User: How does this starting design, a 94-residue minibinder, sit on its target, a cysteine-rich CPCC domain-containing protein from Mesorhizobium?

Target: MHDRTACLACGKPLDDGAPTYPDVSGTLGECCAPTYDMLLEDGDACAFVDLDSGEPLSVAERRAIYDEHIAAGGRPTDSMARR

Starting design: PILKLLLDLVDEKIDEQVEKIPVFEKYKDRVRDFLYEEIEEFVKENAGSENIIELFKKEFRAEAEELEEEAKKGPVLPPVVMAIWVIKAVIEAL

Computed backbone of the complex, before any changes:
Amino acid sequence: MHDRTACLACGKPLDDGAPTYPDVSGTLGECCAPTYDMLLEDGDACAFVDLDSGEPLSVAERRAIYDEHIAAGGRPTDSMARR
Amino acid sequence: PILKLLLDLVDEKIDEQVEKIPVFEKYKDRVRDFLYEEIEEFVKENAGSENIIELFKKEFRAEAEELEEEAKKGPVLPPVVMAIWVIKAVIEAL
């Protein structure tokens, strides 16, 4: 049902196997997907939510996800797009 | 007929989700537009099917599950979660 051949936000082509980030009308590529440091941003522009409850993640929950990414060797600016 | 039924349910379930989770309000138009387009296409493609409601449930449950599998891979933003829940709620109401 979704066009997965190009990034929904910017139109950049997405190769087979490219990392993607889900959206409702299509797919985002690494170019436009959120990055892990956005978990630490204050404000409502990046309101990450819990899949099961729909509630915005607390500051502590966002920090825990970020810290786990760093502990695994990730960088703050890494894209959340995934395979 | 069937199109109006499905779209009215989408509107109802979107309103219910926004009431529970206020952050969803700023995404409701995007989610509604997405679901309207999907449902309009579904009804157009399946006009005349004798089991159109059961076909709707089957296909849209599969879509909700696909979105849910992608969403489980990491942090997610509201429109995807909202779409999953609205689809499931519409199916449950049928």

Model: It rests mainly on target loops. Binder residues P75 to V81, running from a loop into helix 4, lie against the target's Y21 to V24 and A47 to L51, with binder helices 2 and 3 adding contacts around them. All structures and outcomes here are computed rather than measured, with each substitution judged by how a model scores the predicted interface.

User: What does P78Y do at the start of the binder's helix 4?

Model: It reduces predicted binding. Proline rests on the target's A47 and V49, whereas the tyrosine variant cannot be placed reliably. The larger ring may not fit, or the backbone may need proline's rigidity.

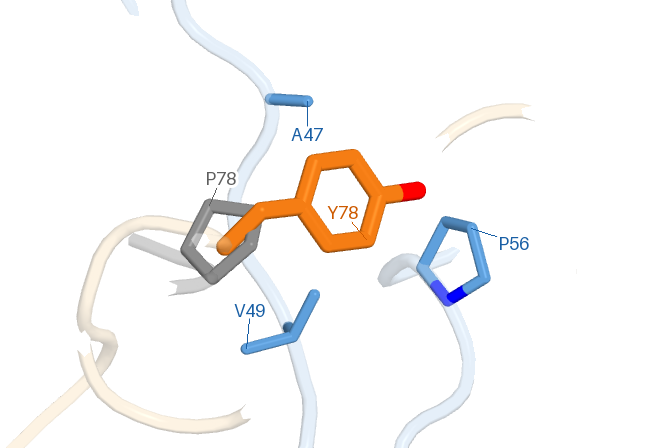
P78Y beside target A47, V49 and P56, with the old side chain gray, the new one orange and target residues blue. These views use one predicted model apiece and draw its polar contacts as dashes; some don't hold up in repeat predictions, and the text doesn't count them.

User: And E63D with A71Q, in helix 3?

Model: This variant is far inferior by the score, and its pose is uncertain. E63 has no stable target contact, while A71 sits against the target's L51. Glutamine may crowd that spot, though the substitutions are not tested separately.

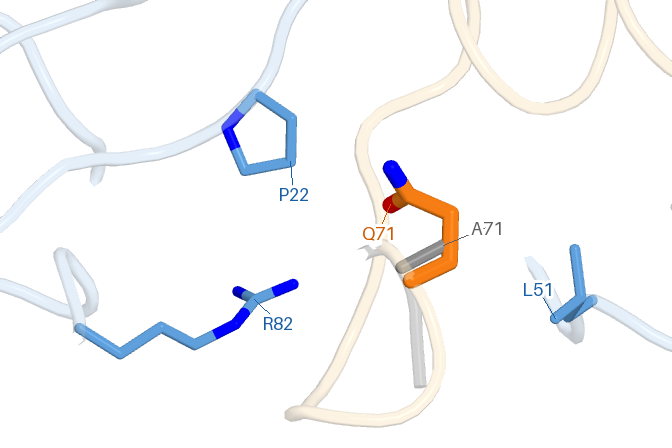
A71Q near target P22, L51 and R82.

User: What about V76A and L77H in the loop?

Model: Predicted binding is reduced, with no dependable pose. V76 touches the target's V49 and pairs with its backbone, and L77 lies against target Y21 and F48. Either substitution could sacrifice hydrophobic packing.

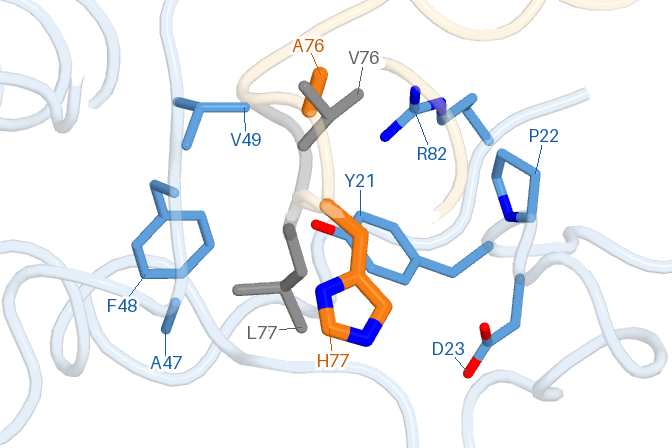
V76A and L77H near target Y21, F48 and V49.

User: Does E68K in helix 3 matter?

Model: Predicted binding is essentially unchanged. Both side chains only graze the target's L51, so charge seems to matter little here.

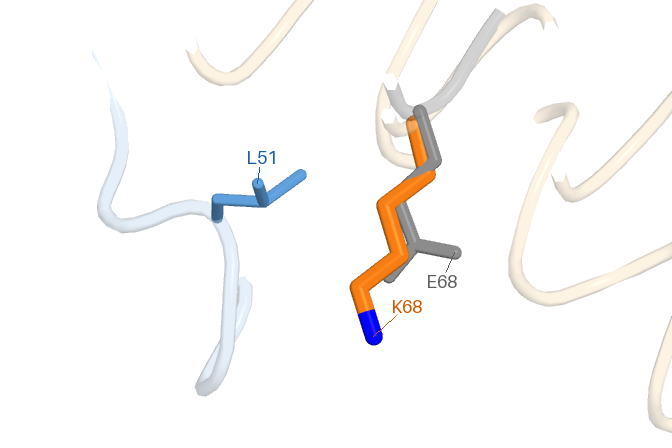
E68K beside target L51.

User: How about E68R with K72N?

Model: The score is about level. R68 reaches the target's L51 and forms a salt bridge with its D52, and N72, also in helix 3, keeps lysine's contact with L51. Binder V23 loses target P56, however, and the new contacts bring no net benefit.

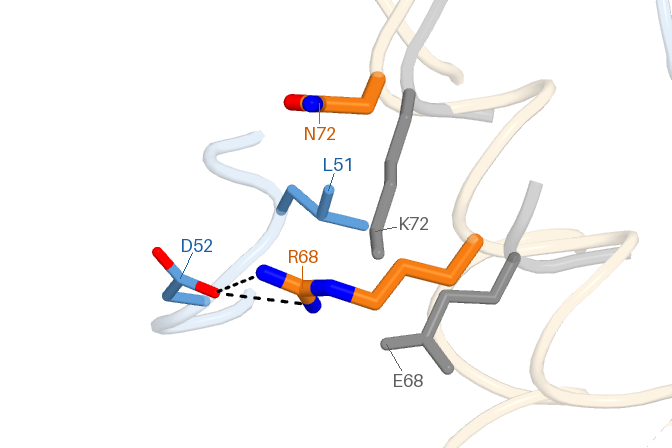
E68R and K72N near target L51 and D52.

User: What happens with R30E in helix 2?

Model: Predicted binding stays about the same. A salt bridge to the target's D23 gives way to neighbouring negative charges and a contact with its V24, while binder W85 leaves target S53 and G54. The bridge appears dispensable.

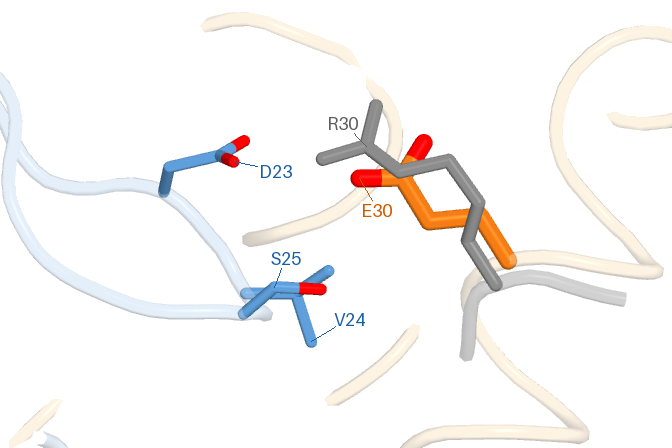
R30E near target D23, V24 and S25.

User: And I21L with V80W?

Model: The pair is inferior by the score and yields no trustworthy pose. Loop residue I21 touches the target's G54, and V80 in helix 4 meets target P22 and D23. Tryptophan may be too bulky, but leucine could also contribute.

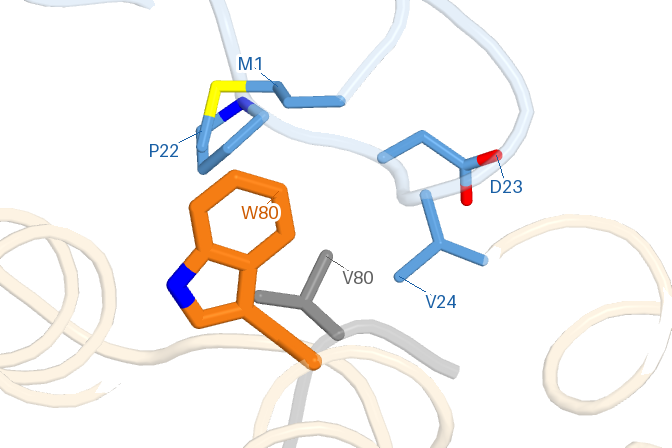
V80W near target P22, D23 and V24.

User: What do E63W and A71W do together?

Model: They greatly reduce predicted binding, leaving the binder's placement unclear. Position 63 starts without a steady partner, but at 71 a large ring replaces the methyl group against the target's L51. Crowding is again plausible.

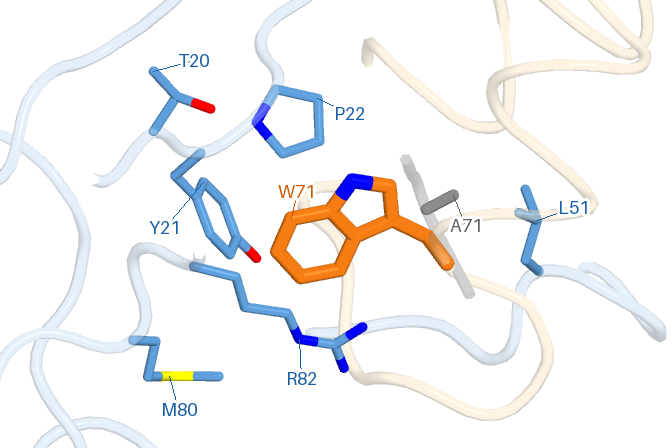
A71W near target Y21, P22, L51 and R82.

User: What about K72D with P79A?

Model: This variant is inferior by the score, with no reliable pose. K72 contacts the target's L51, and P79 in helix 4 contacts its V24. Since asparagine is tolerated at 72, the cause may be the new negative charge or the lost proline.

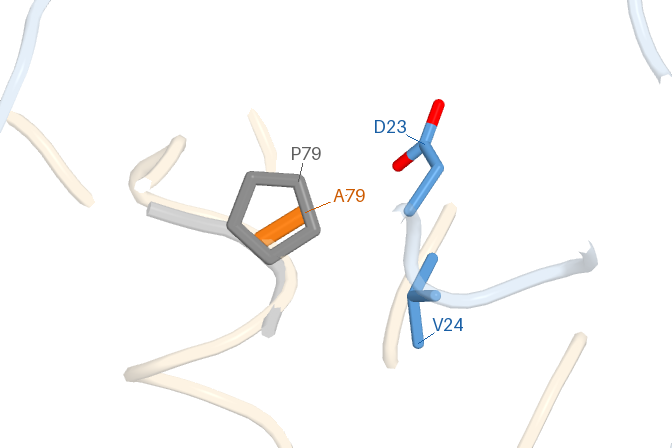
P79A beside target D23 and V24.

User: And E38R in helix 2 with F60Y in helix 3?

Model: Predicted binding hardly moves. E38 brushes the target's M1, arginine brushes its M1 and H2, and neither ring at 60 engages the target steadily. Binder V23 and W85 lose contacts with target P56, S53 and G54 at no evident cost. The starting sequence remains the working design.

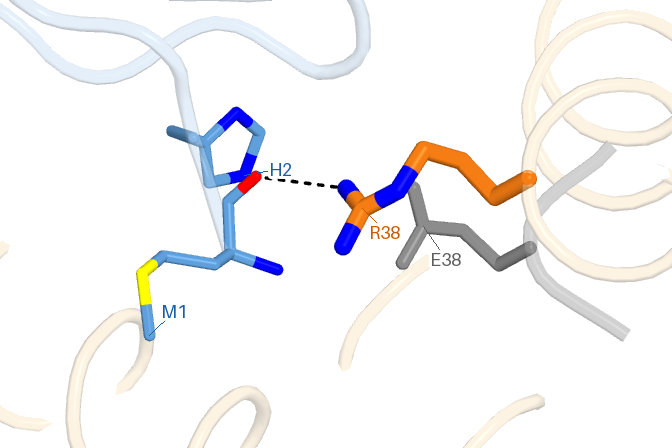
E38R near target M1 and H2.

User: What does W85F do in helix 4?

Model: It greatly improves predicted binding and enters the working design. Tryptophan lies against the target's D52, S53 and G54, while phenylalanine keeps only S53 and G54, and binder P75 gains target Y36. The smaller ring may let the binder settle better against this loop, though the contacts alone hardly explain so large a gain.

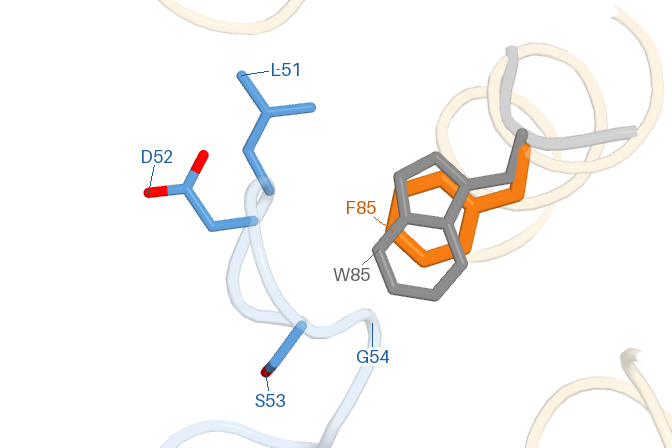
W85F near target D52, S53 and G54.

User: On that background, how do E68K and L77R fare?

Model: The variant is superior by the score, and both are carried forward. R77 keeps leucine's packing against target Y21 and F48, drops the contact with target C46 and the hydrogen bond to Y21, and bonds to the target backbone at D44 and A45. Binder K26 and Y27 also gain polar contacts with target D44. K68 still only skims target L51 and makes little difference alone, so R77 probably drives the gain, its long chain packing while its tip donates hydrogen bonds.

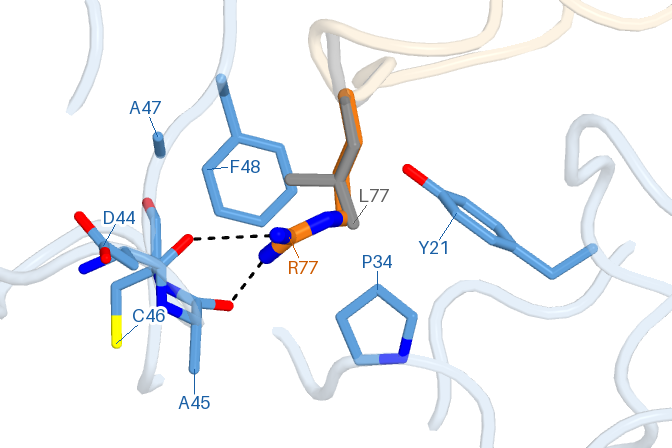
L77R among target Y21, D44, A45 and F48.

User: What about R30E with E92K?

Model: Predicted binding is effectively unchanged, so neither is kept. E30 again trades the bridge to target D23 for contact with target V24, and binder V76 loses its packing against target V49. Position 92 in helix 4 has no steady partner either way.

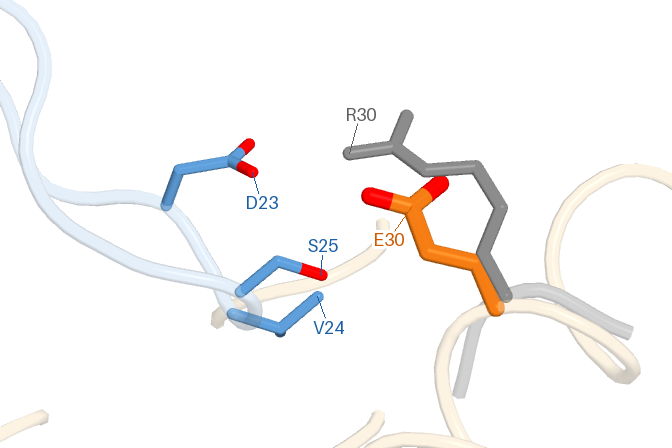
R30E beside target D23, V24 and S25.

User: How does A71E do alongside K73Y, in helix 3?

Model: The variant is far inferior by the score and cannot be positioned with confidence. A71 touches the target's L51, while K73 lies against its R82 and R83 and hydrogen-bonds to the R83 backbone. Crowding at 71 would fit the glutamine and tryptophan variants too, though tyrosine at 73 may contribute.

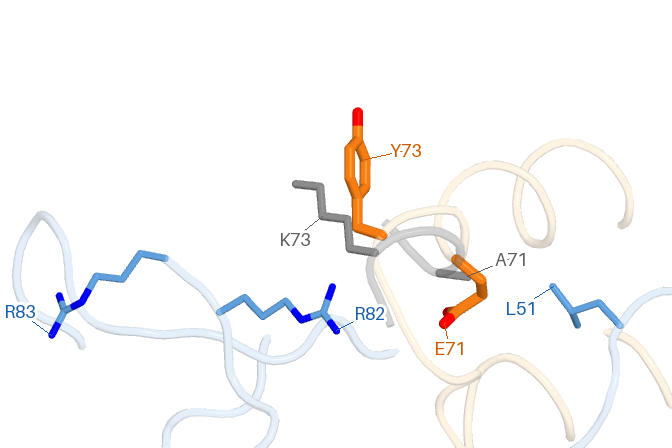
A71E and K73Y near target L51, R82 and R83.

User: And E45N in helix 2?

Model: It scores about the same and is not retained. Neither side chain makes lasting contact with the target.

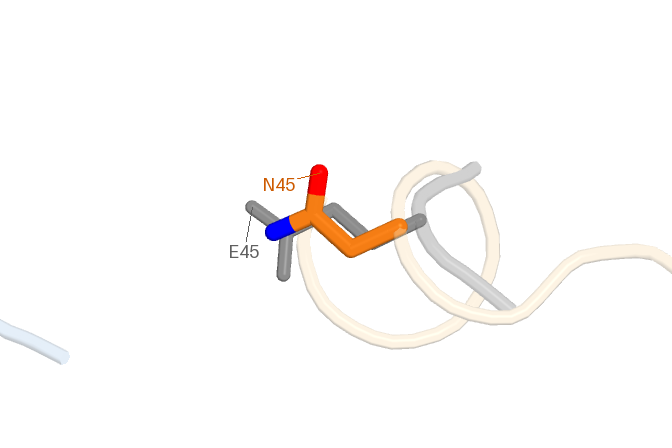
E45N, with no target residue near enough to draw.

User: What happens when R30E comes with L67R?

Model: Predicted binding is improved, and both join the working design. L67 in helix 3 has no consistent partner on the target, but arginine hydrogen-bonds to the target's H2 and to the backbone of its V24. E30 behaves as before, while binder V76 and V80 lose packing against target V49 and P22, respectively. As R30E alone makes little difference, the new bonds are the likelier cause, although the substitutions may cooperate.

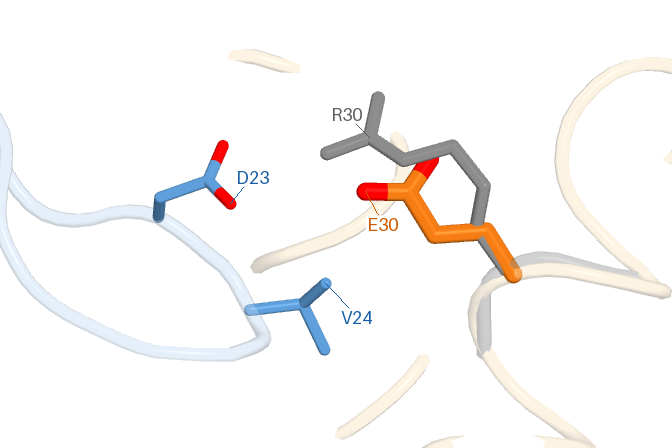
R30E near target D23 and V24.

User: Does K73R in helix 3 change anything?

Model: It is inferior by the score. Both side chains lie against the target's R82 and R83, with a hydrogen bond to the R83 backbone. Arginine, however, brings its positive charge close to R82, which suggests repulsion.

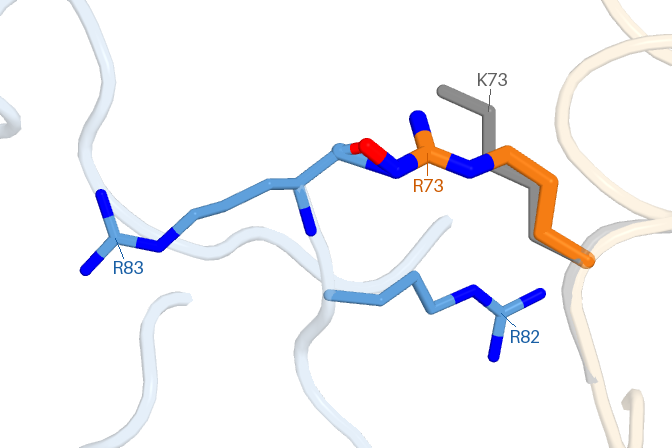
K73R beside target R82 and R83.

User: How about R67T with V81A?

Model: Predicted binding is sharply reduced. Threonine loses the bonds to target H2 and V24, and alanine in helix 4 keeps target V49 but no longer reaches target L51. Binder K72 also leaves L51, and peripheral contacts shift. Either shortened side chain could be responsible.

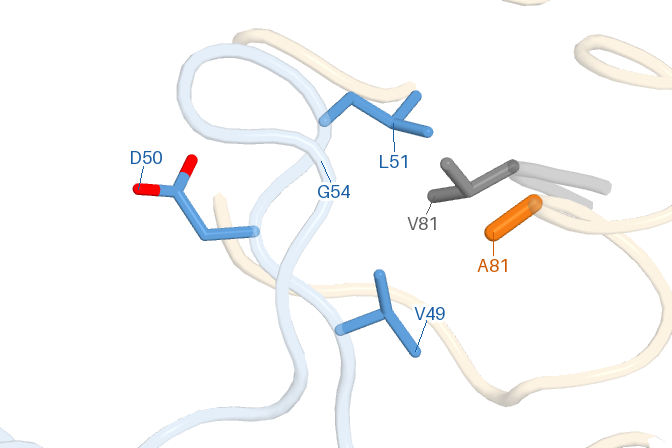
V81A near target V49 and L51.

User: And K72M?

Model: Predicted binding is about unchanged, so lysine stays. Methionine touches the target's L51 just as lysine does, suggesting that this contact needs no positive charge. Binder F24 gains target G54 without evident benefit.

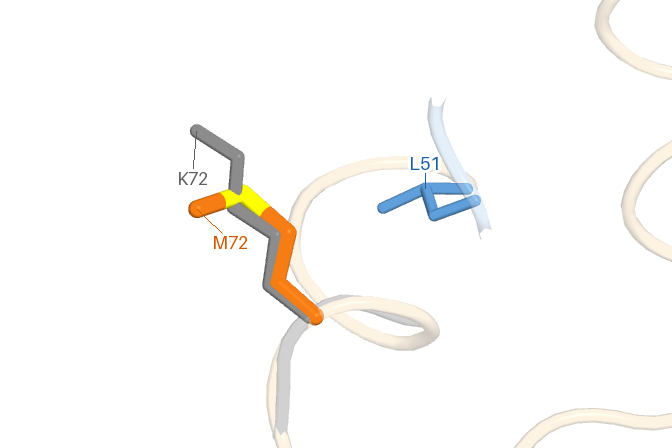
K72M beside target L51.

User: Which design is best overall?

Model: The one carrying R30E, L67R, E68K, L77R and W85F. It is far superior to the start by the score, and its interface is confidently predicted.

Final design: PILKLLLDLVDEKIDEQVEKIPVFEKYKDEVRDFLYEEIEEFVKENAGSENIIELFKKEFRAEAEERKEEAKKGPVRPPVVMAIFVIKAVIEAL

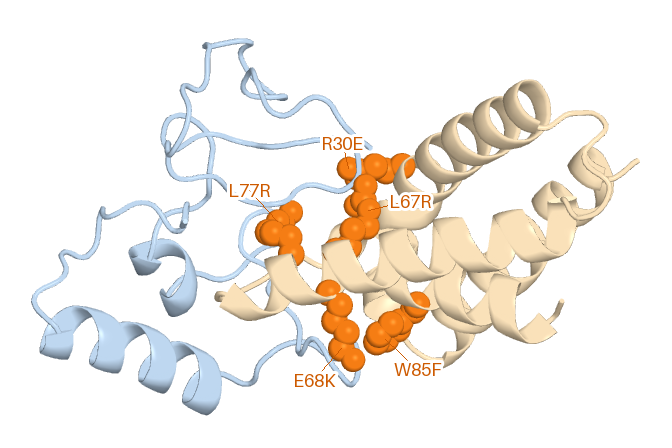
The final complex, with the target pale blue, the binder pale orange and the substituted side chains as orange spheres.

User: What does this target want from a binder?

Model: The predictions favor a core running from binder P75 to V81, with V76 paired to the target's V49 backbone, proline at 78, and valine at 81 reaching target V49 and L51. They favor phenylalanine over tryptophan at 85, and apparently arginines at 67 and 77, which can hydrogen-bond to the target's loop backbone.

They disfavor tyrosine at binder position 78 and arginine in place of K73. Every variant enlarging A71 fares far worse, though always alongside another substitution, so alanine is the safer choice. Paired substitutions likewise caution against bulk at 80, aspartate at 72 and trimming 76, 79 or 81. Changing charge at 30, 38, 45, 68 or 92 seems to do little for predicted binding.